The target is a bacterial methylated-DNA--protein-cysteine methyltransferase.

Target sequence: MRFYSYIASPLGRILLTSDGESLTGLYLEGQKYEPEPGAGWTRNDTLPLFTTTAAQLAEYFAGTRSSFELPLAPAGTPFQQRVWRRLLEIPYGARISYGDIAHEMGKPQAARAVGAAVGRNPLSIIVPCHRVVGSDGALTGYAGGLERKVALLELEDRHAPAGARRAQRASAARTGAPQPGPRRAAARRAGPR

Starting binder: MTEKEKEIMKHYKQFVKQMEMIIEESERQVKGGADKEEAKAFLLALMGAYLMYFLGQVEAVLQ

All structures and binding effects here are computed rather than measured, and may be mistaken.

## Round 1: H11K and Q29A

Problem: On binder helix 1, H11 makes no lasting contact, while Q29 grazes target Y6 and D45. True or false: H11K with Q29A would impair recognition?

Solution: False; predicted recognition stays steady. Neither new residue engages the target, though binder M21 now meets target A8. The start remains the working design.

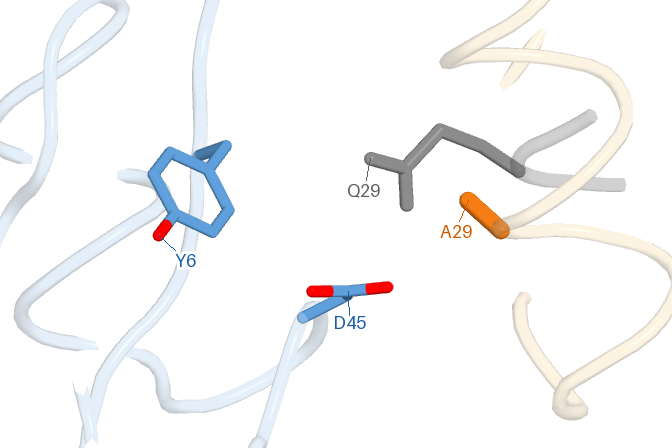
Q29A near target Y6 and D45, with the old side chain gray, the new one orange and target residues blue. Here and below, any dashes link polar atoms that lie close in one sampled model; the discussion ignores those that don't recur across predictions.

## Round 2: E25L and Y53Q

Problem: Binder E25 brushes target Y6, and Y53, on helix 2, rests against target P10, F61 and L155. A colleague expects E25L with Y53Q to bind more poorly. Do you agree?

Solution: Predicted binding is indeed poorer, with no reliable placement. Losing an aromatic ring from a hydrophobic patch is a plausible cause, but neither substitution is tested alone.

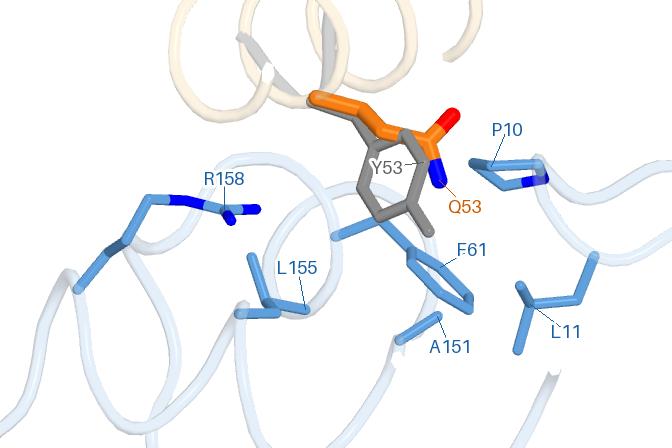
Y53Q overlaid on the earlier pose, near target P10, F61 and L155.

## Round 3: Y50M

Problem: Y50, on binder helix 2, lies against target S9 and P10 and hydrogen-bonds to the S9 backbone. What verdict would you give Y50M?

Solution: Unfavourable; predicted binding goes down, and no convincing complex forms. Flexible methionine probably cannot replace tyrosine's broad, hydroxyl-bearing ring.

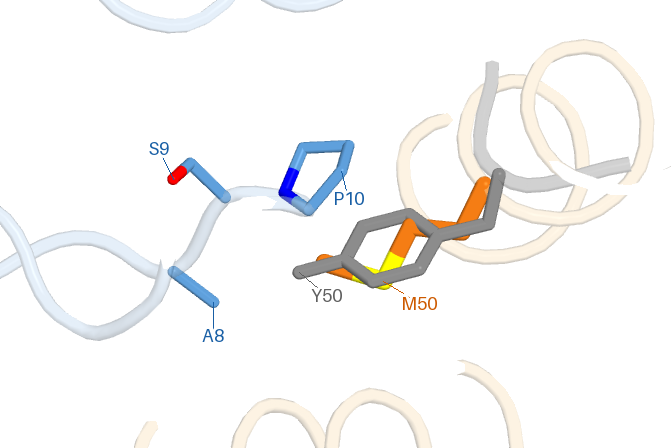
Y50M beside target A8, S9 and P10.

## Round 4: Y50F and Y53A

Problem: Both binder tyrosines touch target P10. If you ordered Y50F with Y53A, should you expect better or worse binding?

Solution: Worse; modelled binding drops and the pose is uncertain. The missing hydroxyl at 50, the missing ring at 53, or both could be responsible.

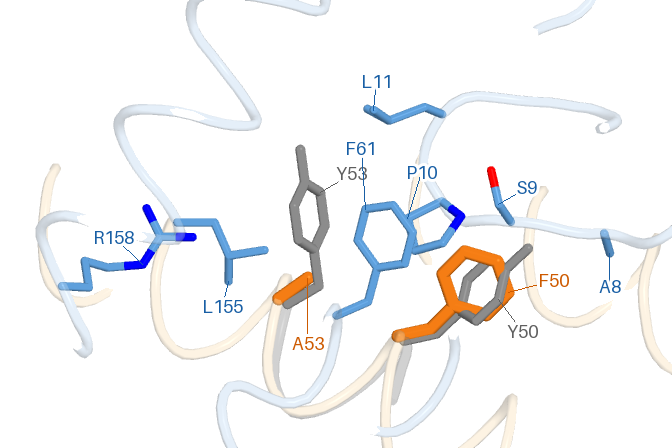
Y50F and Y53A overlaid on the earlier pose, near target S9, P10, F61 and L155.

## Round 5: M52T

Problem: M52, on binder helix 2, leans on target A62. Should you worry that M52T might wreck binding?

Solution: No, it is predicted to leave binding alone. Threonine still reaches A62, suggesting that a long side chain is unnecessary. The working design keeps M52.

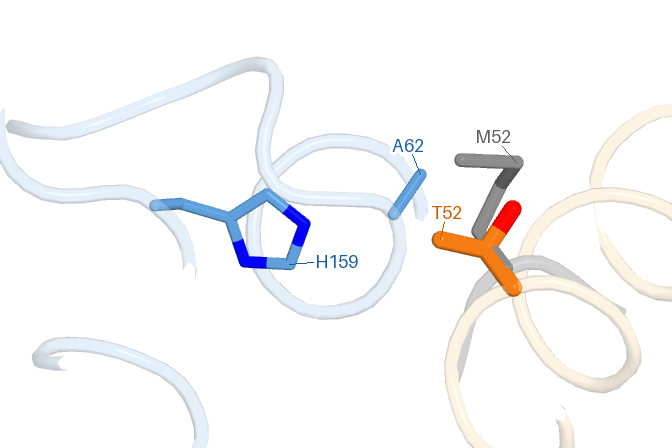
M52T near target A62 and H159.

## Round 6: Q29A

Problem: Binder Q29 skims target Y6 and D45. Could Q29A alone give a tighter hold?

Solution: No, the computed hold stays similar. Alanine just grazes target T46, apparently trading one marginal contact for another, and is not kept.

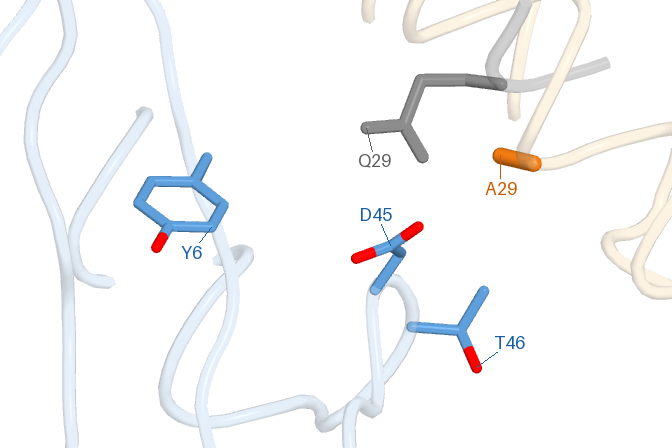
Q29A near target Y6, D45 and T46.

## Round 7: E25N

Problem: E25, on binder helix 1, scarcely reaches target Y6. True or false: E25N would impair recognition?

Solution: False; predicted recognition improves greatly. N25 hydrogen-bonds to the Y6 backbone, while binder Q18 gains contact with target S9, and binder M21 with target A8 and R13. The shorter, neutral amide probably lets the helix settle along the target strand. E25N joins the working design.

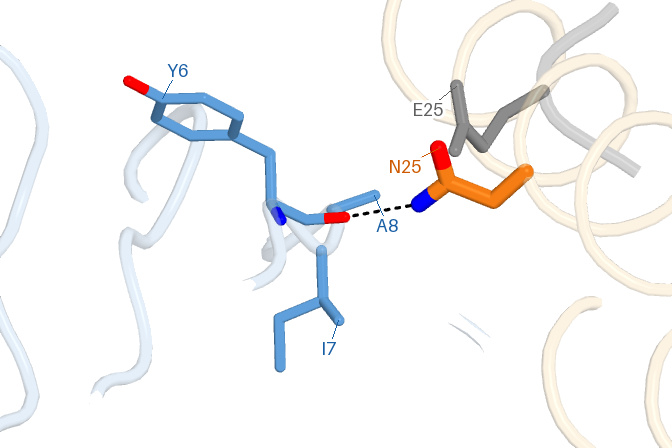
E25N beside target Y6, I7 and A8.

## Round 8: L46Y and A49F

Problem: On binder helix 2, L46 brushes target A54 and A58, and A49 sits against A58. Does L46Y with A49F bind more poorly, as a colleague thinks?

Solution: Yes, far more poorly in the prediction, with no dependable pose. The rings may crowd the target helix, though neither can be blamed individually.

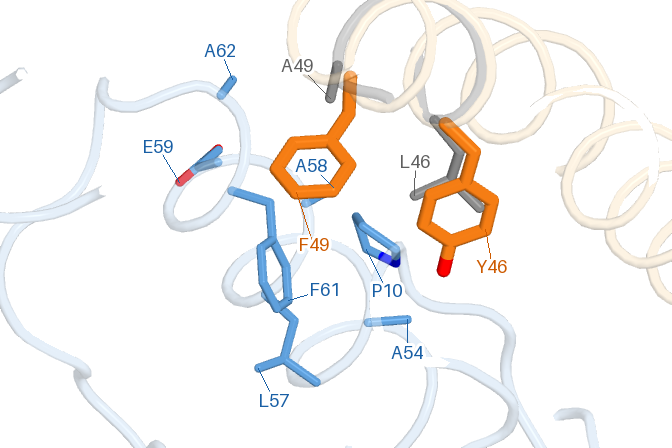
L46Y and A49F overlaid on the earlier pose, near target A54, A58 and A62.

## Round 9: Y50V

Problem: Binder Y50 now contacts target A8, S9, P10 and A58, hydrogen-bonding to the A8 backbone. What is your verdict on Y50V?

Solution: Strongly unfavourable; predicted binding plunges and placement becomes unreliable. Valine is presumably too short to span this site.

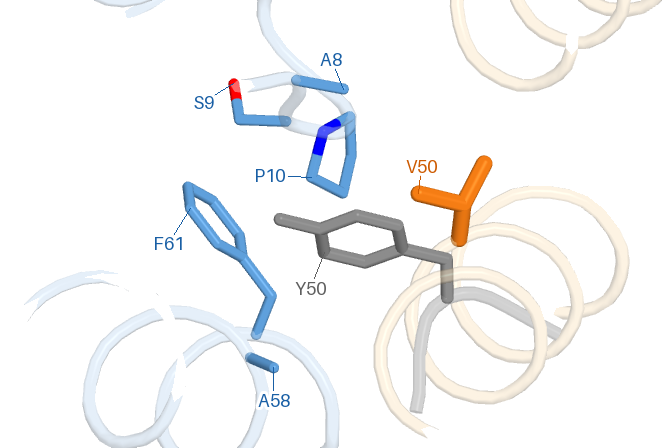
Y50V among target A8, S9, P10, A58 and F61.

## Round 10: M21E

Problem: M21, on binder helix 1, lies across target I7, A8 and R13. You are considering ordering M21E. Is it better or worse?

Solution: Far worse for computed binding. Glutamate retains only the A8 contact, suggesting that this strand prefers nonpolar packing despite its arginine. Binder Q14 gains a hydrogen bond to the target P10 backbone, and binder E59 a salt bridge to target R158, but these do not compensate.

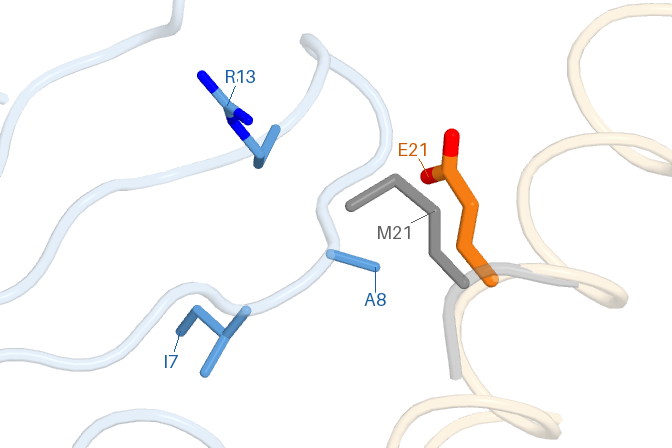
M21E beside target I7, A8 and R13.

## Round 11: G32Q and M52T

Problem: Binder G32, on helix 1, grazes target T46, and binder M52 touches target A62. Is G32Q with M52T cause for worry?

Solution: No, the pair is expected to enhance binding, and both are kept. Q32 rests against target D45 and hydrogen-bonds to it, while T52 still meets A62. Since M52T alone is neutral in round 5, glutamine's added reach probably supplies the gain.

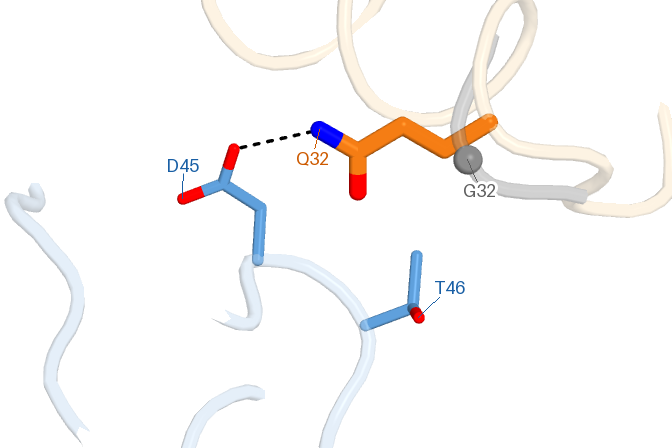
G32Q near target D45 and T46.

## Round 12: A45K

Problem: A45, on binder helix 2, has no consistent partner. Could A45K tighten the hold?

Solution: Yes, the modelled hold is tighter. K45 forms a salt bridge with target E59, a charge beyond alanine's reach, which likely explains the gain. A45K is carried forward.

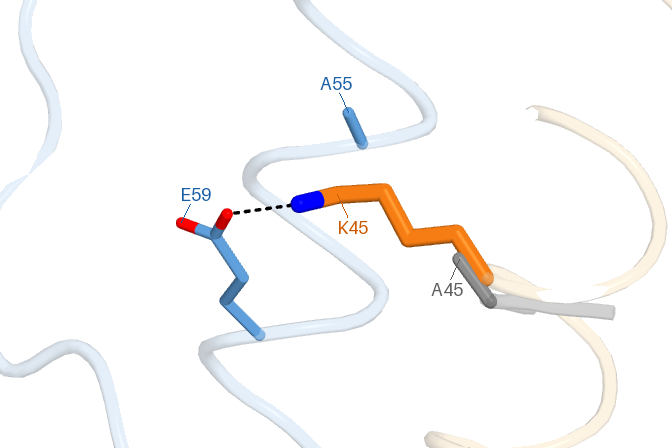
A45K near target A55 and E59.

## Round 13: K10E

Problem: K10, on binder helix 1, forms a salt bridge with target E147. True or false: K10E would impair recognition?

Solution: False; predicted recognition holds steady. The bridge disappears, so it may contribute little, as is common for charge pairs exposed to water. The working design retains K10.

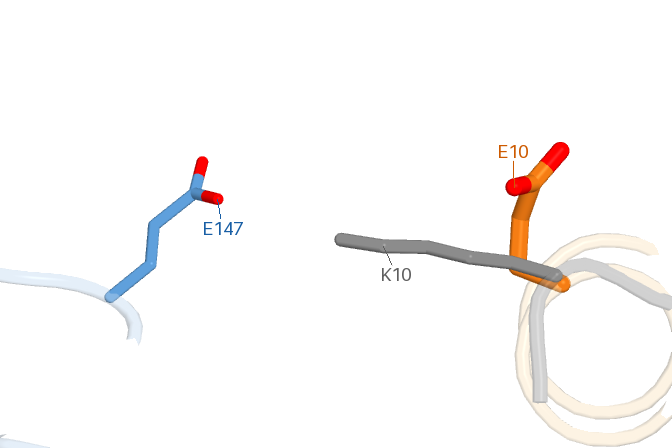
K10E near target E147.

## Round 14: Q18T and T52I

Problem: Binder Q18, on helix 1, touches target S9 and P10, and binder T52 meets target A62. A colleague expects Q18T with T52I to weaken binding. Do you?

Solution: Predicted binding is stronger, and both are kept. T18 contacts S9 and hydrogen-bonds to its backbone, I52 stays on A62, and binder Q14 now meets P10. Binder Y50 loses its S9 contact and its bond to the target A8 backbone. The new hydrogen bond, the more hydrophobic isoleucine, or both may help.

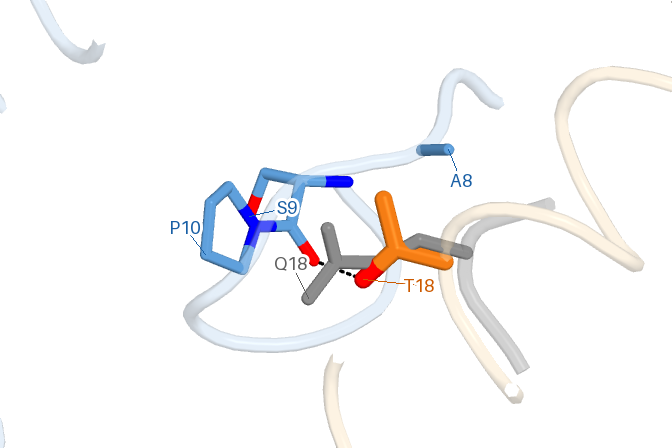
Q18T beside target A8, S9 and P10.

## Round 15: Q14G and Y50R

Problem: Binder Q14 touches target P10, while binder Y50 nestles against target P10, A58 and F61. How would you judge Q14G with Y50R?

Solution: Very unfavourable; predicted binding falls steeply, leaving no trustworthy pose. Glycine may loosen helix 1 and arginine may bring charge into a nonpolar site, but their effects cannot be separated.

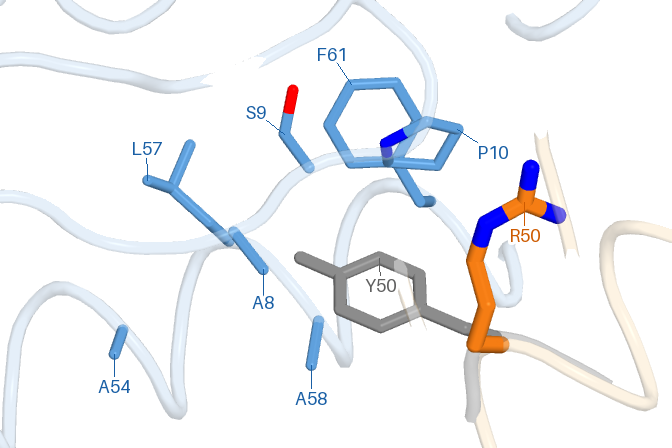
Y50R overlaid on the earlier pose, near target P10, A58 and F61.

## What the predictions favour

The best design comes from round 14. It carries Q18T, E25N, G32Q, A45K and M52I, and is predicted to bind far better than the start.

Final binder: MTEKEKEIMKHYKQFVKTMEMIIENSERQVKQGADKEEAKAFLLKLMGAYLIYFLGQVEAVLQ

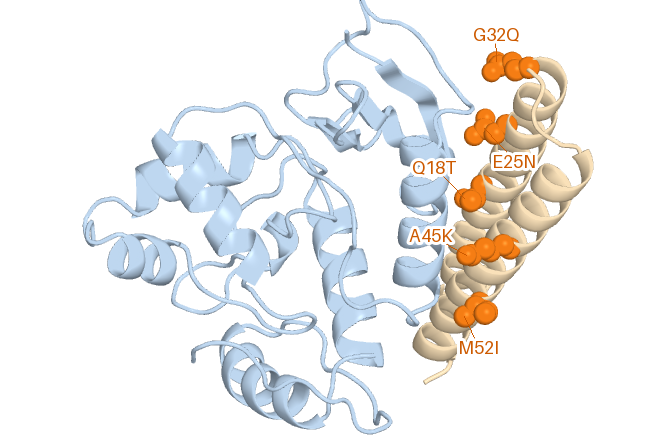
The final complex, with the target pale blue, the binder pale orange and side chains that differ from the start as orange spheres.

On binder helix 1, the predictions favour short, neutral hydrogen-bonding side chains along the target's strand backbone: N25 at Y6 above all, and possibly T18 at S9. Between them they prefer hydrophobic M21, and farther along, Q32 reaching target D45.

On helix 2, they favour aromatic Y50 and Y53 around target P10 and F61, and positive K45 opposite target E59. Position 52 tolerates methionine, threonine or isoleucine.

They argue against a negative charge at binder position 21, non-aromatic replacements for Y50 and probably Y53, and bulky rings at 46 and 49 together.